# Fitting a nanobody to a greasy strand surface with acidic edges

A surface that mixes exposed hydrocarbon with acidic side chains poses a chemical problem: a binder must cover the greasy part without stranding charges or backbone groups away from water and without a partner. The site considered here, on a helicase ATP-binding domain-containing protein from Puccinia coronata f. sp. avenae, is such a surface.

Target sequence, possibly one domain of the protein: MGLGKTLTTLALILKTSHQARDFGDSPPPFENTSRCGATLVICPKATLTNWEHEITTHFAKNSIPYSIFYGRGRDRIPKETLKSSMVVLTSYDLIGTSGNPLHTKQNTIESLNMEWYRIVLDEAQ

Starting nanobody: DVQLQESGGGLVQAGGSLRLSCAASGSVSLGSTSGWWRQAPGKEREFVARIQDGEPPRLADSVKGRFTISIDSAENTLALQMNRLKPEDTAVYYCFAIRSRIYWGQGTQVTVSS

Predicted complex (target, then binder):
Amino acid sequence: MGLGKTLTTLALILKTSHQARDFGDSPPPFENTSRCGATLVICPKATLTNWEHEITTHFAKNSIPYSIFYGRGRDRIPKETLKSSMVVLTSYDLIGTSGNPLHTKQNTIESLNMEWYRIVLDEAQ
Amino acid sequence: DVQLQESGGGLVQAGGSLRLSCAASGSVSLGSTSGWWRQAPGKEREFVARIQDGEPPRLADSVKGRFTISIDSAENTLALQMNRLKPEDTAVYYCFAIRSRIYWGQGTQVTVSS
């Protein structure tokens, strides 16, 4: 999953945006869950800014709405902001620690309790 | 729902081998992506290996040639064979499975002494 694959992945995300919206609008499969039409991109902390740079540099302004789920400010991001995003960027450290939010005061991806349209692992080193 | 349980960790001397296993409870669907992450003390979690139906396995550069990932169809488990272990491989190893959510186990400790 190199930087060239970043652009290819973003193009795929754009190409499938209608399917993603349909998924996000569908009833969730379980109580107390929600569906998110965004593609969740999990990458090393050091490459978060590369994804943001690719979106803002190679695509028309606002053509790929995105959120960064990282850092202290992540608890202030409403779920509706995540659900209206096309891409949600996060790091491997934010996925969760055994699914137990009681050991941290802040949200993890796991604690959001969302079903994602697509999850992408950026395996760059 | 998928619940994952790792096993096979332990203490081993440098140069040695370990085989990690990951069992999924219930109806396991590994039809998308499954694999291993690890986290050493004081470091970020890092990708180790993944396997995906219809694709060659992918391994991190730091473990290529030493680690092998496989699915054991008879036992319905994911395995990580770790050979020629180095002290820098010391970490908690987590298996994961991806569908519409990410599932991840409690982790198993691997300690490689010099």

All structures and effects on binding described here come from computation rather than experiment. Numbering runs sequentially along each chain, not by an antibody scheme, and residues belong to the nanobody unless marked as the target's.

At the start, F96, I98 and I102 of the CDR3 loop cover a patch formed by target I42, I95, I119 and L121. S100 and R101 meet target E115, while R50 and R58 of CDR2 form salt bridges with target E123. Framework residues rest against the neighboring helices.

## CDR2 and the CDR3 loop

How does the starting design respond to R50K with I98F? Predicted affinity is far lower. R50 had paired with target E123, and I98 had lain against target I119 and L121. A rigid ring may fit that spot poorly, but the mutant cannot be placed reliably on the target, so its contacts are unknown.

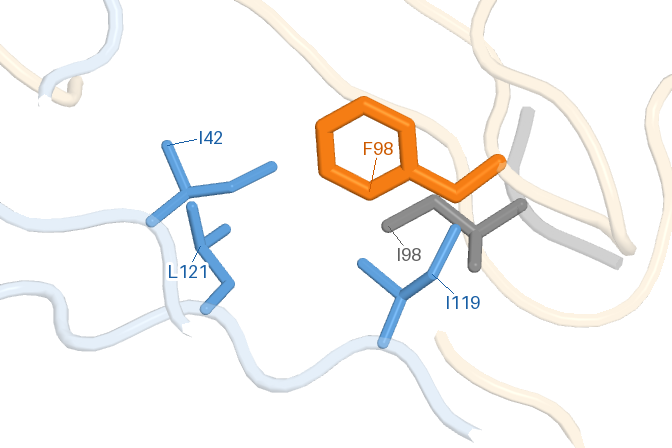
I98F beside target I42, I119 and L121, with the old side chain gray, the new one orange and target residues blue. In every panel, a dashed line is a polar contact in that particular model; the description keeps to bonds found in a majority of the models.

What happens when R50K is paired with S100T? The pair is predicted to strengthen binding, and this mutant becomes the best design so far. K50 keeps the salt bridge to target E123. T100 retains serine's hydrogen bond to target E115 and its backbone pairing with target W116, and also reaches target F23. Threonine's extra methyl group plausibly helps, though neither substitution is tested alone.

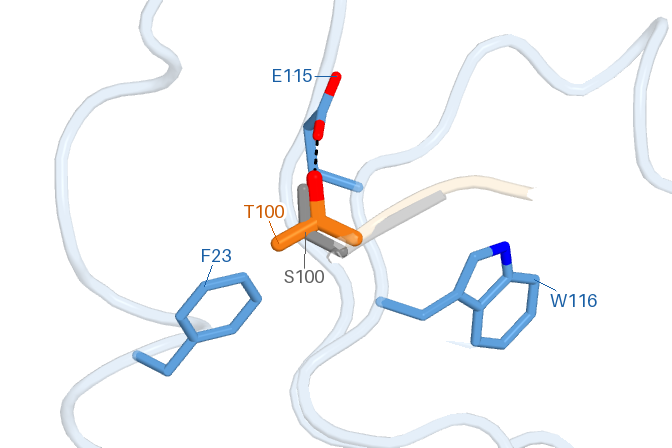
S100T with target F23, E115 and W116.

Building on that design, what do K50R, Q52R, T100N and I102H do together? They are predicted to destabilize the complex greatly, and no dependable arrangement emerges. Q52 had no lasting contact, whereas T100 bonded to target E115 and I102 sat among target I42, I95 and I119. Polar histidine in that greasy hollow is one possible cause among several.

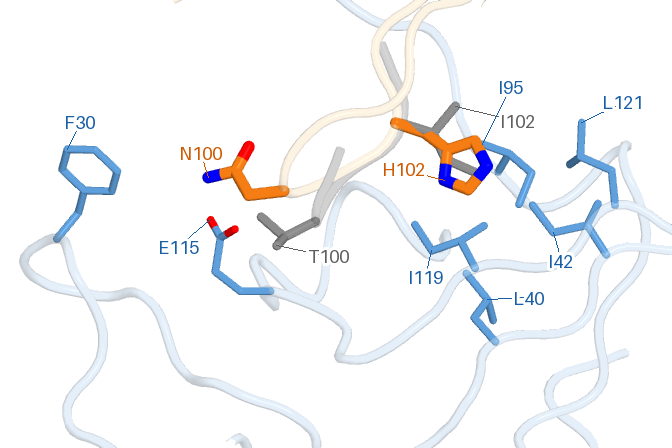
I102H and T100N, overlaid on the earlier design's pose, near target I42, I95, E115 and I119.

## CDR3 between the acidic edge and the hydrophobic patch

What is the effect of R101L with Y103W? Predicted affinity drops sharply. R101 had made a salt bridge with target E115 and a hydrogen bond to target N113, neither of which leucine's side chain can supply. Y103 had no steady partner. The mutant's position is uncertain, so blaming the missing arginine is an inference.

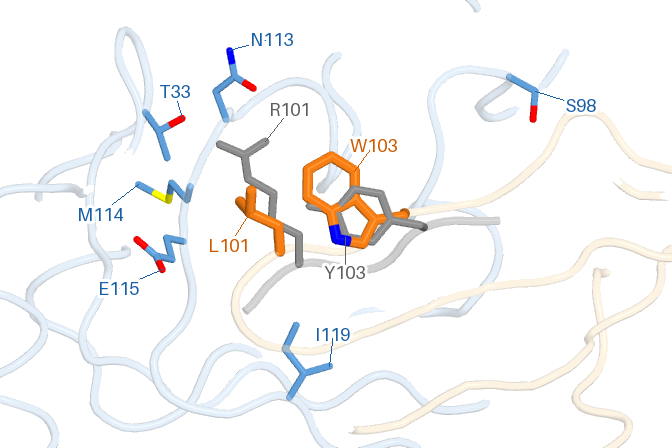
R101L and Y103W with target S98, N113, M114 and E115.

How does R101S fare alone? It is predicted to weaken binding severely, leaving no trustworthy model of the complex. Serine is polar but short and uncharged, which suggests that this version of the loop depends on arginine's reach toward target E115.

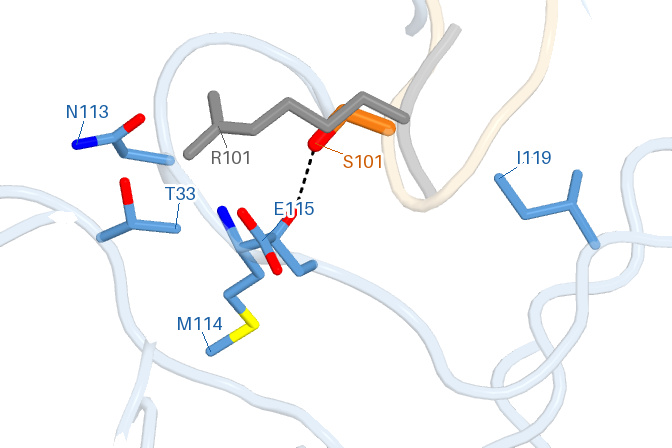
R101S near target N113, M114 and E115.

What follows from combining K50V, R101L, I102D and Y103T? The complex is predicted to be far less stable, and its geometry is unresolved. The substitutions remove positive charges that faced target E123 and E115 and put a carboxylate where isoleucine met hydrocarbon. Any of these could be costly.

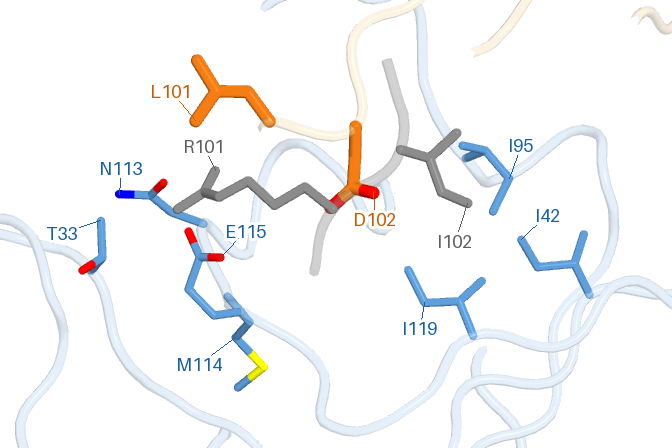
R101L and I102D, overlaid on the earlier design's pose, with target I42, I95, N113 and E115.

What does I102P do by itself? It is predicted to weaken binding. Proline still touches target I42 and I95, and trades target I119 for target L40 and I109. Elsewhere, W37 leaves target I95 and the R45 backbone loses its hydrogen bond to target D93. Proline's ring restricts the backbone, so it may shift how this loop seats the nanobody.

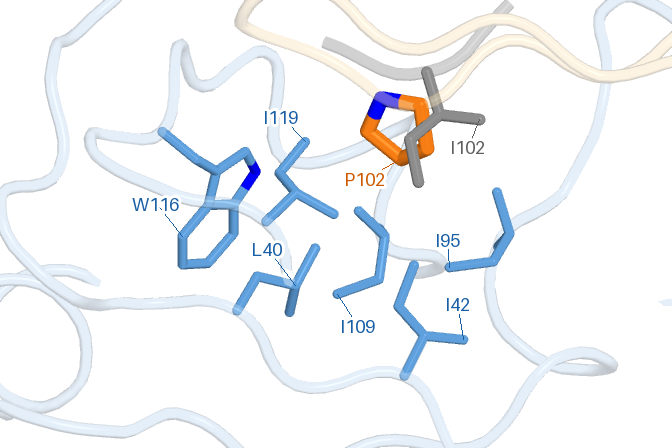
I102P among target L40, I42, I95, I109 and I119.

How does an aromatic ring, R101F, compare with arginine? Predicted affinity is much lower, with no reliable placement for the mutant. Phenylalanine offers bulk but cannot reproduce the polar bonds to target N113 and E115. Taken with the serine result, this suggests that neither size nor polarity alone replaces arginine in this setting.

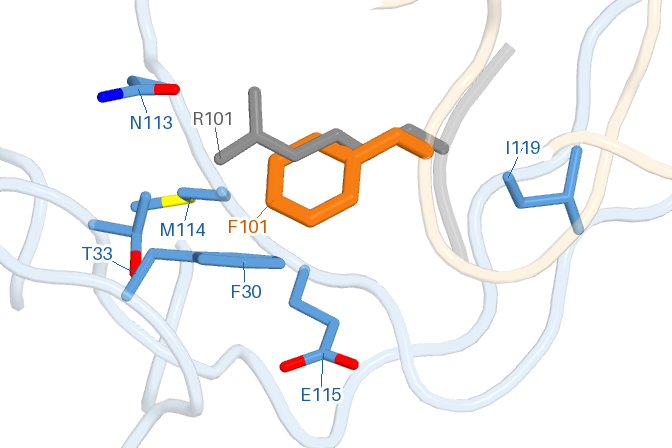
R101F with target F30, N113, M114 and E115.

What comes of F96P, T100S, I102V and Y103D together? A large loss of affinity is predicted. F96 had covered target L121, T100 had reached target F23, and I102 had nestled in the hydrophobic patch. Each replacement is smaller, so thinner packing is plausible, although the model is too uncertain to show it.

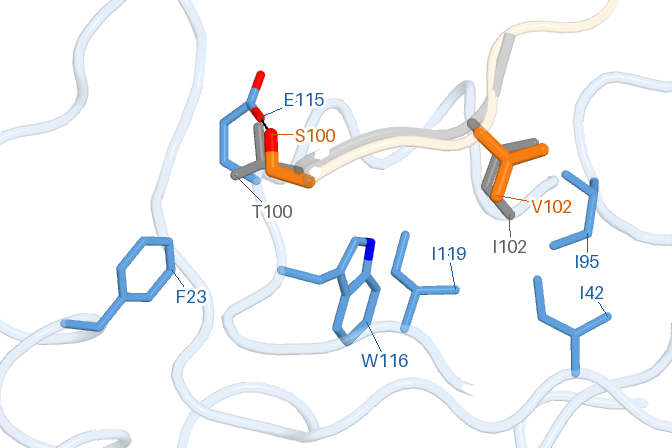
T100S and I102V near target F23, I42, I95 and E115.

How does a mutant carrying K50N, R58A, R101D and Y103N behave? Its predicted binding is far weaker, and it has no well-defined position on the target. The side chains that formed salt bridges with target E123 and E115 are gone, and D101 could repel the latter. Lost charge complementarity is a reasonable reading for the group.

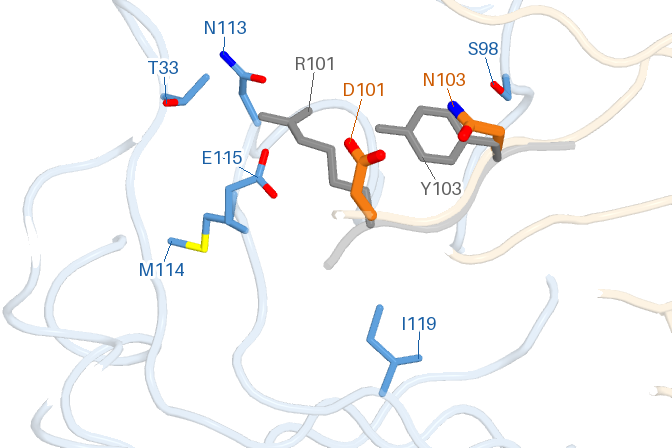
R101D and Y103N, overlaid on the earlier design's pose, with target S98, N113 and E115.

What does the added positive charge of T100K do? It is predicted to destabilize the complex. Lysine keeps the contacts with target F23 and E115 and the backbone bond to target W116, but loses threonine's hydrogen bond to the glutamate. It forms no salt bridge in return, and R101 loses its own. Placing a charge near an acid does not guarantee a pairing.

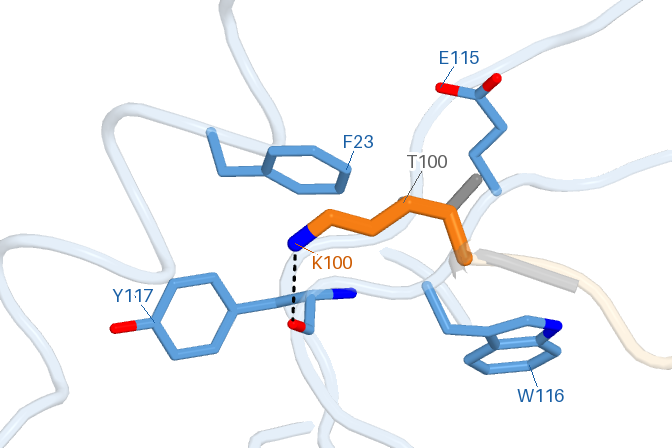
T100K beside target F23, E115, W116 and Y117.

What about Y103M? Predicted affinity is lower. Neither tyrosine nor methionine touches the target consistently here, so direct contacts do not explain the result. Farther away, F47 gains contact with target Y92 and E44 loses contact with target P44.

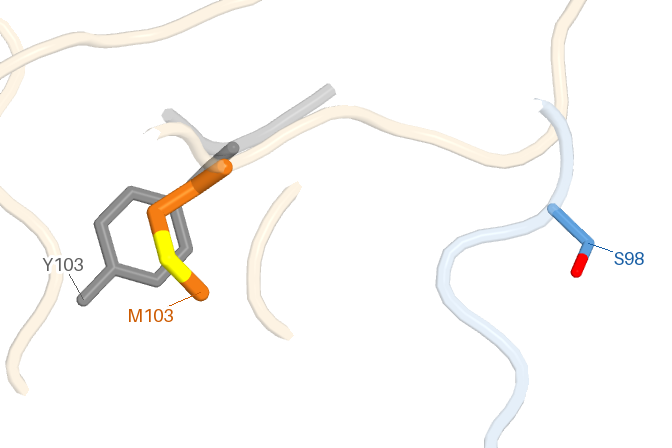
Y103M with target S98.

What happens when R58K, T100G, R101S and I102P arrive together? They are predicted to strengthen binding, and all four are carried into the new best design so far. K58 keeps the salt bridge to target E123. G100 gives up threonine's side-chain contacts but holds the backbone bond to target W116, while S101 only grazes the surface. P102 spreads across target L40, I42, I95, I109 and I119. In addition, Y103 now meets target E110, and W37 moves from target I95 to target L121.

R101S and I102P each lower predicted affinity alone, so their effects depend on their company. Perhaps flexible glycine lets the loop settle around proline and dispense with target E115, but no mutant isolates that explanation.

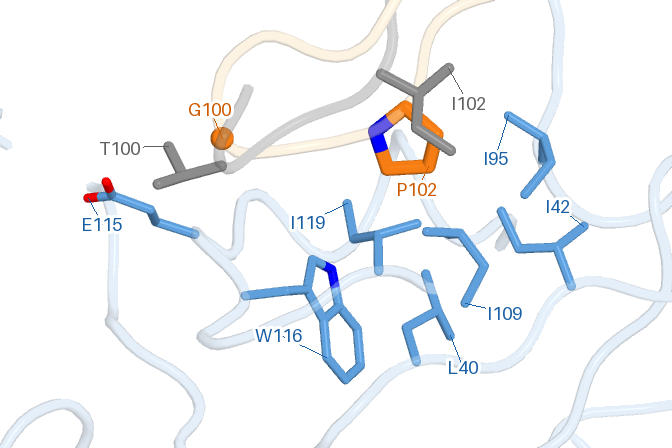
I102P and T100G with target L40, I42, I95, I109, W116 and I119.

From this design, where do K50R, G100S, P102L and Y103F lead? Predicted affinity falls steeply, and no credible complex is obtained. Replacing glycine and proline may change the loop shape that paired with target W116 and filled the hydrophobic patch. The changes facing target E123 and E110 could also contribute.

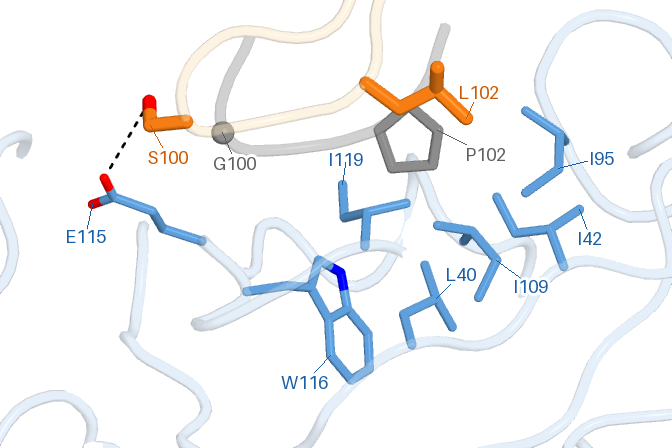
P102L and G100S near target L40, I42, I95, I109 and W116.

## The CDR3 flanks and neighboring framework

What is the result of F96L? It is predicted to stabilize the complex and is kept in the best design so far. Leucine lies against target L121 just as phenylalanine did. The gains are in the framework: R45 hydrogen-bonds to the backbone of target S98, and Y94 rests on target S98 and G99. The smaller side chain may let the framework approach this target loop.

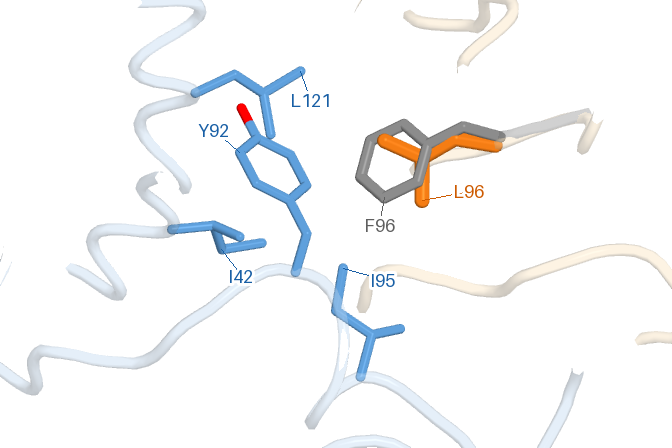
F96L with target I42, Y92, I95 and L121.

How do L96W and I98W affect that design? They are predicted to weaken binding greatly. L96 and I98 had together covered target I119 and L121. Tryptophan is hydrophobic too, but its broad rings may crowd the interface. With no reliable structure for the mutant, that remains a conjecture.

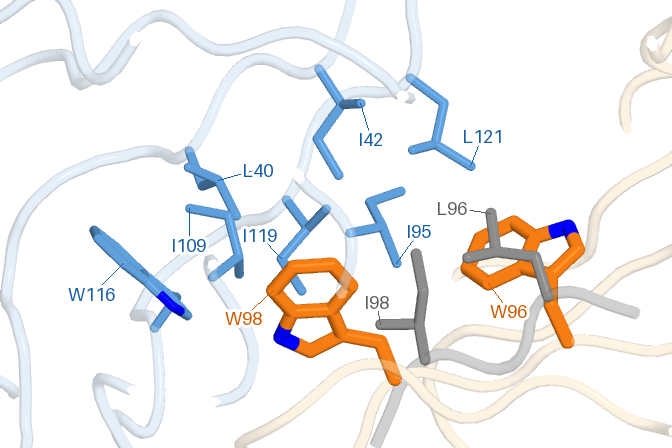
I98W and L96W among target L40, I42, I95, I119 and L121.

What do K58N and G100R do as a pair? Predicted affinity is far lower. N58 merely brushes target E123, where lysine made a salt bridge. R100 keeps the backbone bond to target W116 and leans on target E115 without pairing charges. The R45 and Y94 contacts with the target loop give way to others. Both the lost salt bridge and a shifted framework may matter.

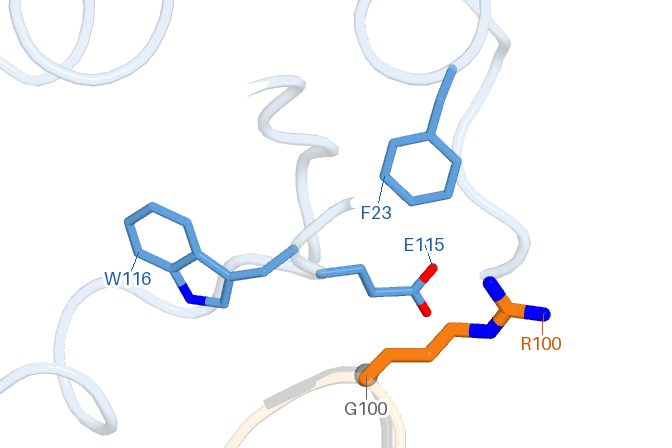
G100R beside target F23, E115 and W116.

How does L96F combined with Y103S fare? The complex is predicted to be much less stable. F96 still touches target L121, but Y94 lets go of target S98 and G99, and serine scarcely reaches target E110, against which tyrosine had rested. The loss is larger than the earlier gain from F96L, suggesting that Y103 contributes too.

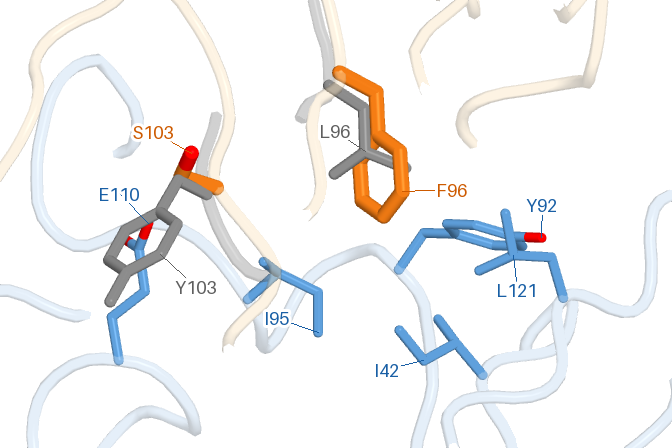
L96F and Y103S with target I95, E110 and L121.

What is the effect of G100Y, S101A, P102A and Y103W? Together they are predicted to weaken binding substantially. A102 retains target I95 but loses proline's contacts with target L40, I42 and I109. Y100 keeps the backbone pairing and touches target E115, A101 stays peripheral, and W103 still meets target E110. Poorer filling of the patch is a likely contributor, alongside rearranged framework contacts around target S98.

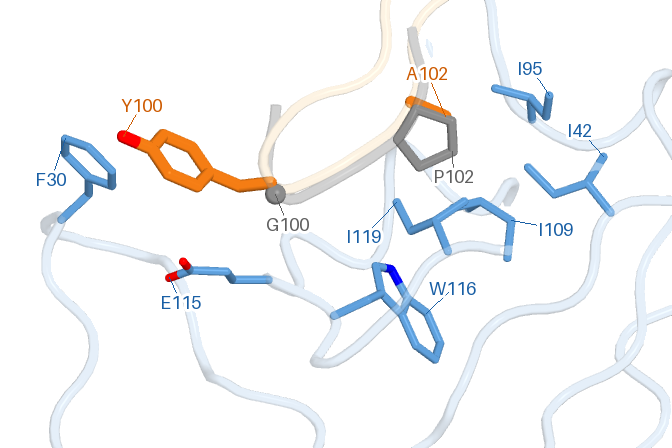
P102A and G100Y near target I42, I95, I109, E115 and W116.

## The interface as a whole

The overall best design carries R50K, R58K, F96L, S100G, R101S and I102P. Its predicted affinity is far higher than that of the start, and its interface is modelled with confidence.

Final sequence: DVQLQESGGGLVQAGGSLRLSCAASGSVSLGSTSGWWRQAPGKEREFVAKIQDGEPPKLADSVKGRFTISIDSAENTLALQMNRLKPEDTAVYYCLAIRGSPYWGQGTQVTVSS

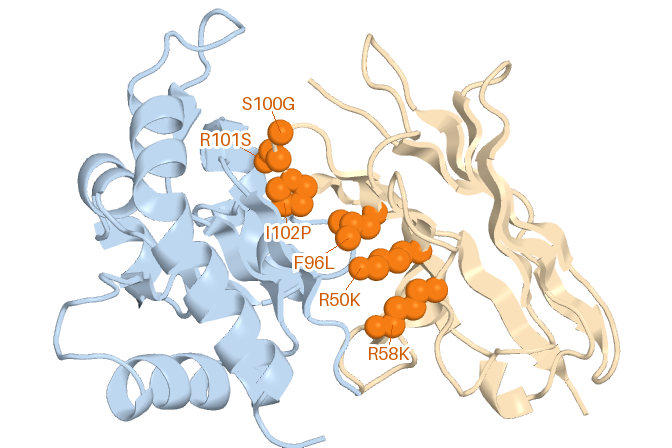
The whole final complex, with the target pale blue, the binder pale orange and side chains that differ from the start as orange spheres.

The predictions favor moderately sized aliphatic side chains over the hydrophobic patch: L96 and I98 against target L121 and I119, and P102 among target L40, I42, I95 and I109. Proline is favored as part of a set with K58, G100 and S101, in which the backbone at position 100 pairs with target W116.

Around that center, they favor positive side chains at 50 and 58 facing target E123, and tyrosine at 103 beside target E110. The framework completes the interface, with W37 and W104 on target Y92, E44 on target K45, and R45 and Y94 at target S98.

The predictions disfavor mutants with large aromatics at 98, with histidine, aspartate or alanine at 102, or with fewer positive charges facing target E123, though all of these come with other substitutions. They also disfavor removing R101 while the loop still holds T100 and I102, so positions 100 to 102 are best treated as a unit.